# A helical minibinder for a DUF2470 domain protein

The site on this DUF2470 domain-containing protein from Gemmatimonadota mixes two kinds of chemistry. Aromatic side chains offer surface to pack against, while a nearby loop carries acidic and basic groups close together. A binder has to cover the rings and also accommodate both charges.

The target sequence, which may be one domain of the protein: MTTETTSALAPADVLAATRDFFLGDDRMVDAWVDTESDTHIAFCTFRGNLSVAAFPDPAGPDGTRIRVTTLREEGIVPRLLAYLALAHARPSNVGP

The starting binder, 87 residues long: DLFDEADAALQVMLLTVKALRKRPNARAKKRAQKMFDRIYRKFTGELKAKLASLSGGDPEEVAEVRTLLKNFKHAVRRLQERLRKIQ

Computed backbone of the complex, before any changes:
């Protein structure tokens, strides 16, 4: 499954917020980092995997394009996208 | 099914760690450690049996179950370590 969306967060901030979603104290599923780079972060879980790639998209509506790819973690994608949207809406701090 | 049951058990373990981080309790920690050990033995045993039952079967299904067993062991080990570090 692959889903694309956009964000006003810089790509690095998208990836940081994704890490916080999966590894923070309020995490909804136990996950661990498989691979990561300046443009993506990938997680393993018991059931499957999920990766987030973030790229500059200056021609797009928000400046950043996000690509979410998953095997067997489709149910968590809407929650991840909602979390990323709320990270943009927080006015005082980008951190967890 | 077995995969859903294993996933539910991991979720119970995650919630247990979260609750104990919020309110540490030595007796509850010891009970949780025993529960994590029982969950580990139960589901690794069942996943190994599932893998054995697929002997000579579809290689893709064999690879899937083998990966689930590996990932289950890893997930439990991570949760056991998080539990051990409480307090």
């Amino acid at each position: 499954m692959t889903t694309e969306t956009t964000s006003a967060l810089a790509p690095a901030d998208v990836l940081a917020a994704t890490r916080d979603f999966f590894l923070g104290d309020d995490r909804m599923v136990d996950a661990w980092v498989d691979t990561e780079s300046d443009t993506h972060i990938a997680f393993c879980t018991f059931r499957g995997n999920l990766s987030v790639a973030a790229f500059p998209d200056p021609a797009g509506p928000d400046g950043t394009r996000i690509r979410v790819t998953t095997l067997r973690e489709e149910g968590i994608v809407p929650r991840l996208l909602a979390y990323l949207a709320l990270a943009h809406a927080r006015p005082s701090n980008v951190g967890p | 099914d077995l995969f859903d049951e294993a996933d539910a058990a991991l979720q119970v373990m995650l919630l247990t760690v979260k609750a104990l981080r919020k309110r540490p309790n030595a007796r509850a920690k010891k009970r949780a450690q025993k529960m994590f050990d029982r969950i580990y033995r139960k589901f690794t045993g069942e996943l190994k049996a599932k893998l054995a039952s697929l002997s000579g079967g579809d290689p893709e299904e064999v690879a899937e179950v083998r990966t689930l067993l590996k990932n289950f062991k890893h997930a439990v080990r991570r949760l056991q370590e998080r539990l051990r570090k409480i307090q």

All structures and effects described here are computed, and none has experimental confirmation.

The binder meets the target with helices 1 and 3. Both surround the target's F46, and helix 3 also lies against W32 on a target strand. The target's loop from D25 to A31 faces the later turns of both helices, while its R47 and R72 pair with binder acids. Each variant is made from the current lead, initially the starting design, and is compared with it.

## Helix 1 along the charged loop and F46

With K to R at position 18, the binder is expected to bind about as tightly. K18, on helix 1, packs against the target's D26 and hydrogen bonds to the backbone of R27. Arginine keeps the charge but only grazes target residues D25 to R27. Trading the lysine's contacts for this looser arrangement seems to cost little, and the current lead keeps K18.

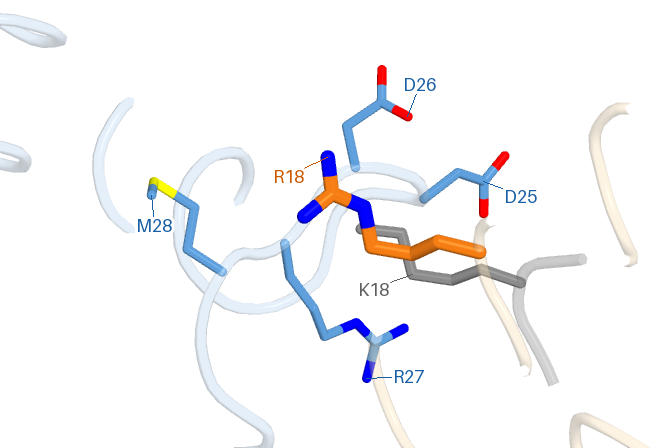
K to R at binder position 18 near target D25, D26, R27 and M28, with the old side chain in gray, the new one in orange and target residues in blue. The close-ups each come from a single predicted structure, whose polar contacts are dashed; the text follows the consensus of the predictions, so the two can differ.

Following L to Y at position 10, the complex is predicted to be far less stable. L10 extends from helix 1 onto the target's F46. The tyrosine variant has no reliable modelled placement, so its contacts cannot be read. A rigid ring with a polar tip may not fit the space that leucine fills, and L10 stays.

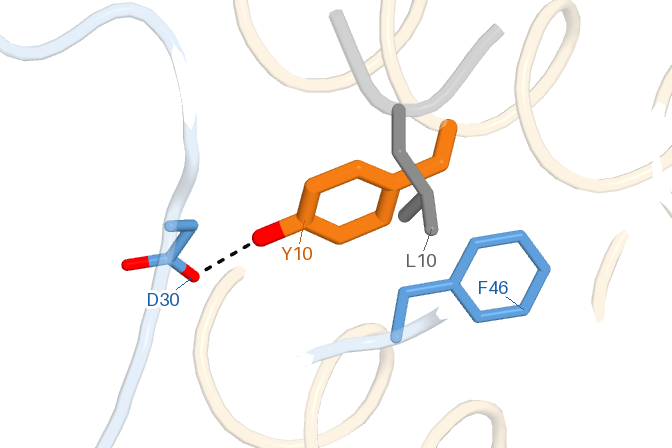
L to Y at binder position 10, with target D30 and F46.

The predicted binding call for F to V at position 3 is a gain. F3, near the start of helix 1, makes only glancing contact with the target's F46, whereas the smaller valine packs against it. A compact, branched side chain probably settles beside the ring more easily. This variant becomes the current lead.

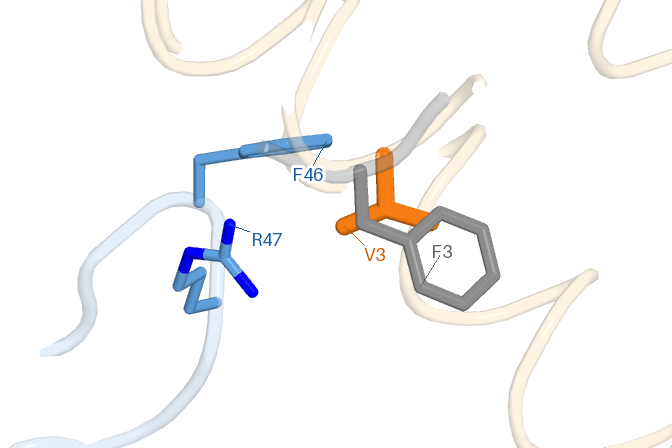
F to V at binder position 3, with target F46 and R47.

## The aromatic patch and the R27–D30 pair

With N to Y at position 71, the binder is expected to bind much less tightly. N71, on helix 3, packs against the target's W32 and F46 and hydrogen bonds to the backbone of T45. Tyrosine touches both rings and reaches C44, but loses that bond. Packing also disappears between binder L14 and target R27, binder A75 and target W32, and binder L79 and target D30. The bulky ring likely pushes the binder out of position, and N71 is retained.

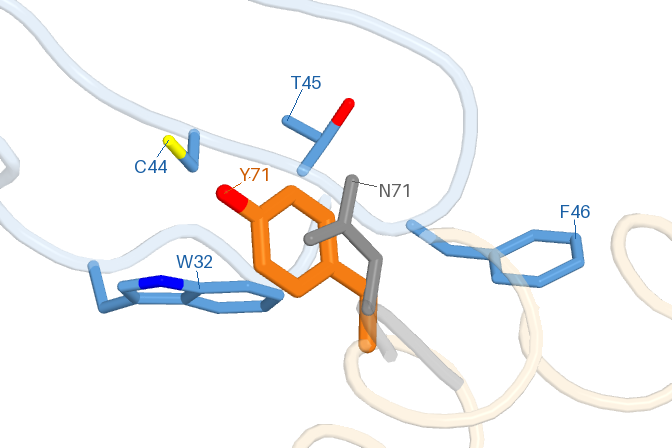
N to Y at binder position 71, with target W32, C44, T45 and F46.

Following R to E at position 82, the complex is predicted to be more stable. R82, late in helix 3, forms a salt bridge with the target's D30 but sits near the like-charged R27. Glutamate reverses this, pairing with R27 and lying near D30. On helix 1, binder R21 gains packing on target D25, and Q11 recovers a hydrogen bond to the target's M28 backbone that the starting design also has. Removing positive charge near R27 may help the loop settle against both helices. E82 is carried forward.

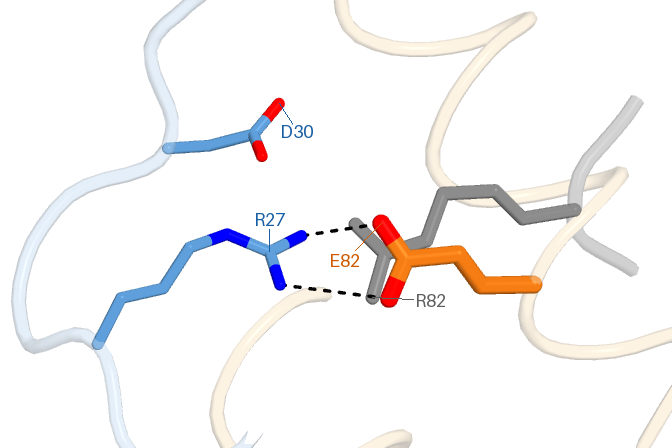
R to E at binder position 82, with target R27 and D30.

The binding call for A to I at position 6 is no real change in predicted strength. Both side chains pack from helix 1 onto the target's F46, and with isoleucine the binder's N71 adds a hydrogen bond to the F46 backbone. There is evidently room for more bulk but no clear benefit, so A6 remains.

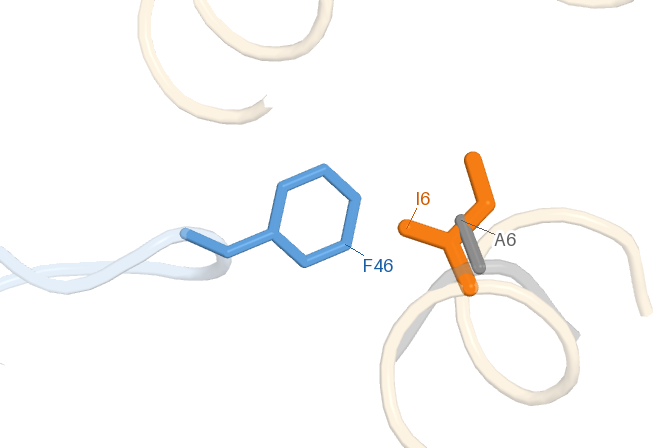
A to I at binder position 6, with target F46.

With E to K at position 82, the binder is expected to bind far more weakly. Lysine gives up the salt bridge to the target's R27 for one to D30. Helix 1 also loosens from the target loop: Q11 loses its bond to M28, L14 its packing on R27, and R21 its packing on D25. As with arginine, pairing with D30 does not appear to make up for positive charge here. The current lead keeps E82.

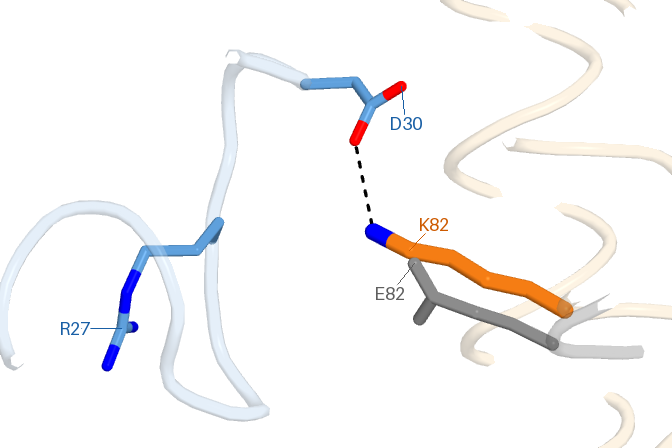
E to K at binder position 82, with target R27 and D30.

Following H to K at position 74 together with A to S at position 75, the complex is predicted to be more stable. These helix 3 neighbors pack on the target's W32 both before and after. Lysine can lay its aliphatic stem along the ring, while serine stays small and adds a hydrogen bond to the target's D30. That bond is a plausible contributor, but neither replacement is tested alone. Both enter the current lead.

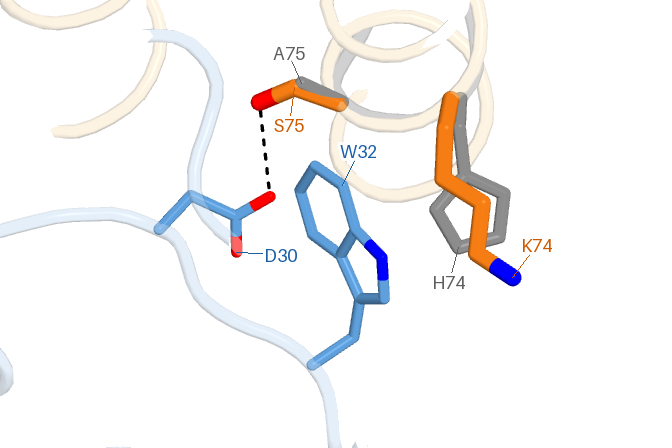
H to K at binder position 74 and A to S at position 75, with target D30 and W32.

## Around F46, R47 and D30

The predicted binding call for D to N at position 7 is essentially no change. D7, on helix 1, packs against the target's F46 and R47 and forms a salt bridge with R47. Asparagine preserves the packing, but the bridge goes, as does the one from binder D4 to R47. These charge pairs seem to add little, perhaps because water competes for them. D7 stays.

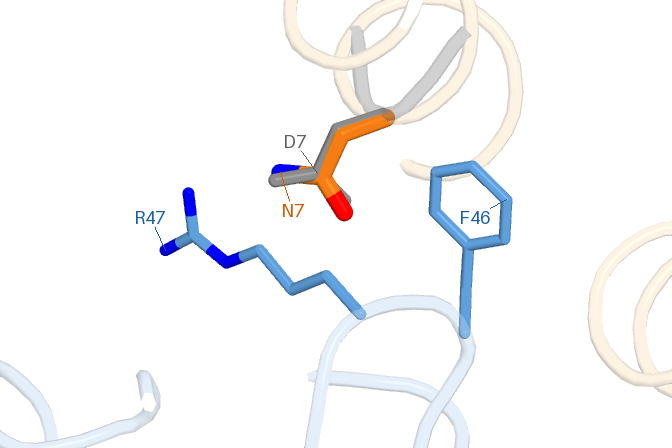
D to N at binder position 7, with target F46 and R47.

With Q to Y at position 11 and S to H at position 75, the binder is expected to bind much less tightly. On helix 1, Q11 hydrogen bonds to the target's M28 backbone, while tyrosine hardly reaches that residue. On helix 3, histidine keeps serine's bond to target D30 but leaves W32, packing instead on D30, T45 and F46 and bonding to the F46 backbone. Binder L79 loses its packing on D30. Either the missing M28 bond or crowding at position 75 could be responsible, and neither replacement is kept.

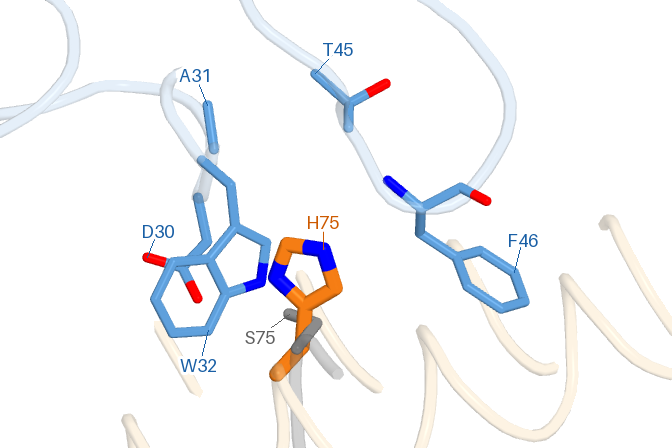
S to H at binder position 75, one of this variant's two replacements, with target D30, A31, W32, T45 and F46.

Following L to M at position 10, the complex is predicted to be less stable. Methionine packs on the target's F46 just as leucine does, so the contacts alone do not explain the loss. Taken with the tyrosine variant, it suggests that leucine's compact, branched shape matters here. L10 is retained.

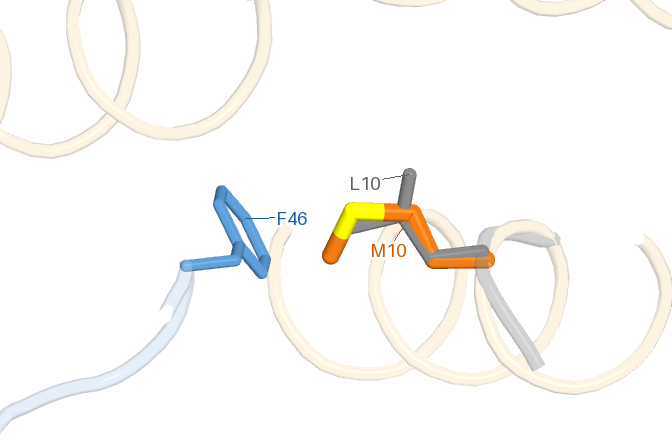
L to M at binder position 10, with target F46.

## The polar rim and the edges of the aromatic patch

The binding call for R to M at position 78 is little change in predicted strength. R78, on helix 3, forms a salt bridge with the target's D30, hydrogen bonds to the A31 backbone and packs on W32, but lies near the positive R27. Methionine keeps only the W32 packing. Relief from repulsion may offset the lost polar bonds. The current lead keeps R78.

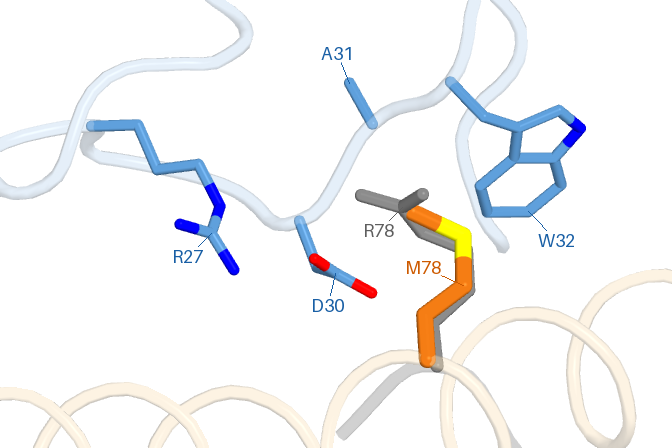
R to M at binder position 78, with target R27, D30, A31 and W32.

With D to F at position 7, the binder is expected to bind about as tightly. Phenylalanine packs on the target's F46 and R47 as aspartate does, while the salt bridges from binder positions 4 and 7 to R47 are again lost. An acid, an amide and an aromatic ring all fare alike, suggesting a tolerant position. D7 remains.

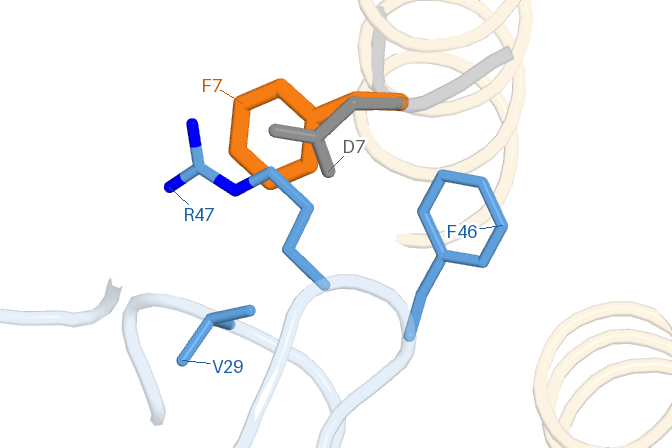
D to F at binder position 7, with target V29, F46 and R47.

Following L to F at position 68, the complex is predicted to be about equally stable. L68 packs from helix 3 onto the target's F46, and phenylalanine extends that contact to R47. The ring is accommodated, but leucine probably already supplies the useful packing, and it stays.

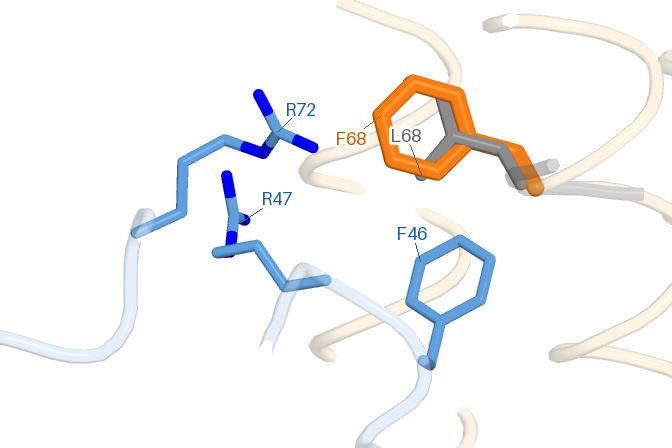
L to F at binder position 68, with target F46, R47 and R72.

The predicted binding call for E to Q at position 82 is no appreciable change. Glutamine swaps the salt bridge to the target's R27 for a hydrogen bond and removes the like-charge pairing with D30. Binder R21 loses its packing on target D25, and binder R78 no longer lies close to R27. Across the variants here, avoiding positive charge appears to matter more than supplying negative charge. E82 is retained.

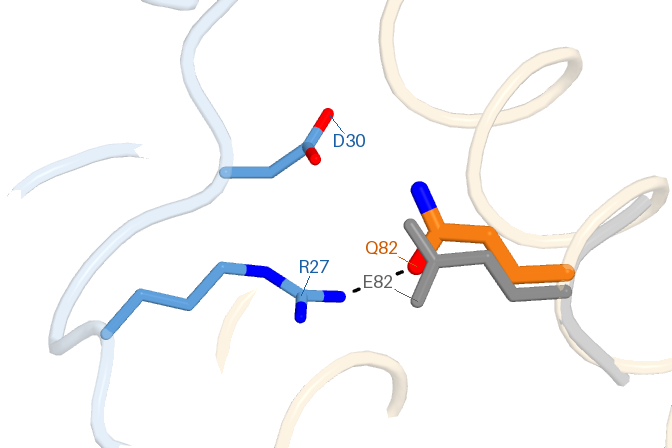
E to Q at binder position 82, with target R27 and D30.

With R to Q at position 78, the binder is expected to bind much as before. Glutamine hydrogen bonds to the target's D30 and the A31 backbone, shedding both the W32 packing and the repulsion from R27. It keeps the polar bonding where methionine keeps the packing, so neither seems indispensable by itself. R78 stays.

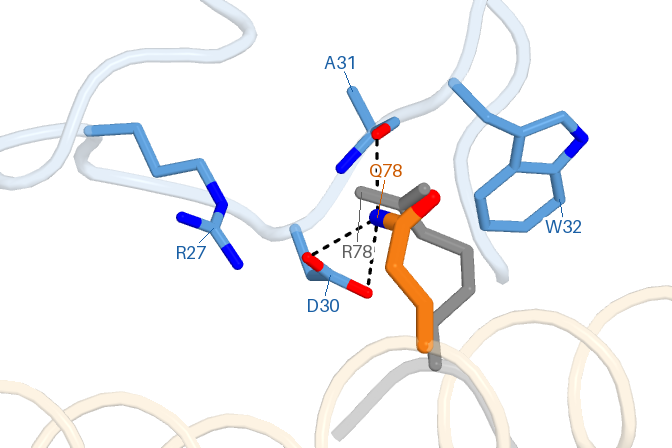
R to Q at binder position 78, with target R27, D30, A31 and W32.

Following L to K at position 14 together with K to L at position 74, the complex is predicted to be far less stable. In the current lead, L14 on helix 1 packs against the target's R27 and V29, and K74 on helix 3 lies on W32. The variant yields no trustworthy binding arrangement. Putting a positive charge beside R27 and the nonpolar V29 is a plausible cause, but the two replacements cannot be separated. Both are dropped.

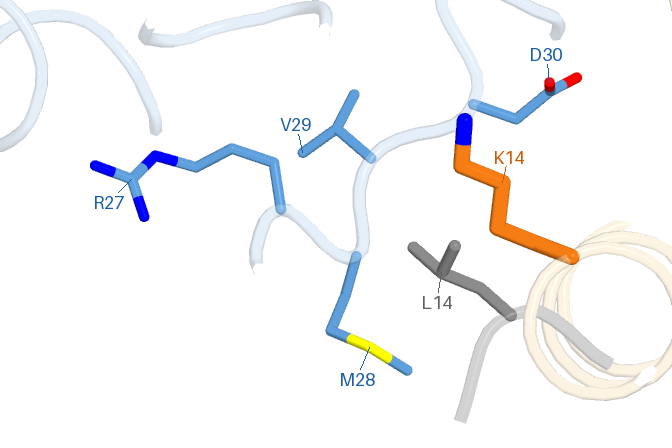
L to K at binder position 14, one of this variant's two replacements, with target R27, M28, V29 and D30.

## What the target wants from a binder

The best design carries V3, K74, S75 and E82. It is predicted to bind far better than the starting design, with a confidently modelled interface.

Its sequence: DLVDEADAALQVMLLTVKALRKRPNARAKKRAQKMFDRIYRKFTGELKAKLASLSGGDPEEVAEVRTLLKNFKKSVRRLQEELRKIQ

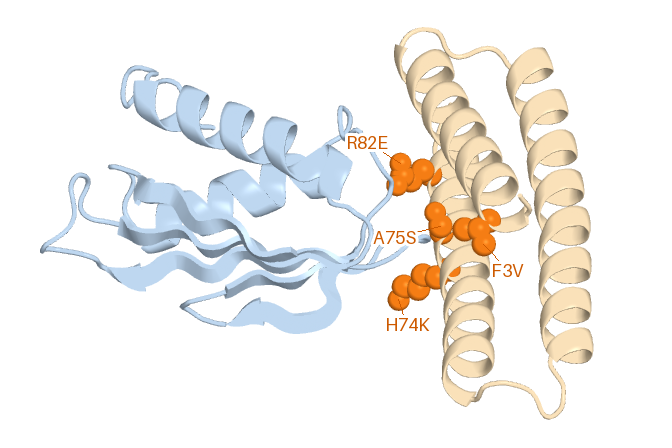
The final complex, with the target in pale blue, the binder in pale orange and side chains that differ from the start as orange spheres.

The predictions favor well-fitted nonpolar packing around the target's F46, with valine at binder position 3 and leucine at 10, alongside A6, L68 and F72. Between the target's W32 and F46, they favor asparagine at 71, which bonds to the T45 backbone. Binder K74 and S75 are favored as a pair against W32, with the serine also bonding to D30.

Along the target's charged loop, the predictions favor glutamate or glutamine at binder position 82, facing R27. Binder Q11 and L14 are worth preserving for their backbone bond and packing, though the evidence comes from paired replacements. Positions 6, 7, 18, 68 and 78 tolerate the alternatives tried without a clear predicted gain.

The modelled results argue against positive charge at binder position 82, tyrosine at 10 or 71, and methionine at 10. Less certainly, they also warn against rings at 11 and 75, and against lysine at 14 combined with leucine at 74.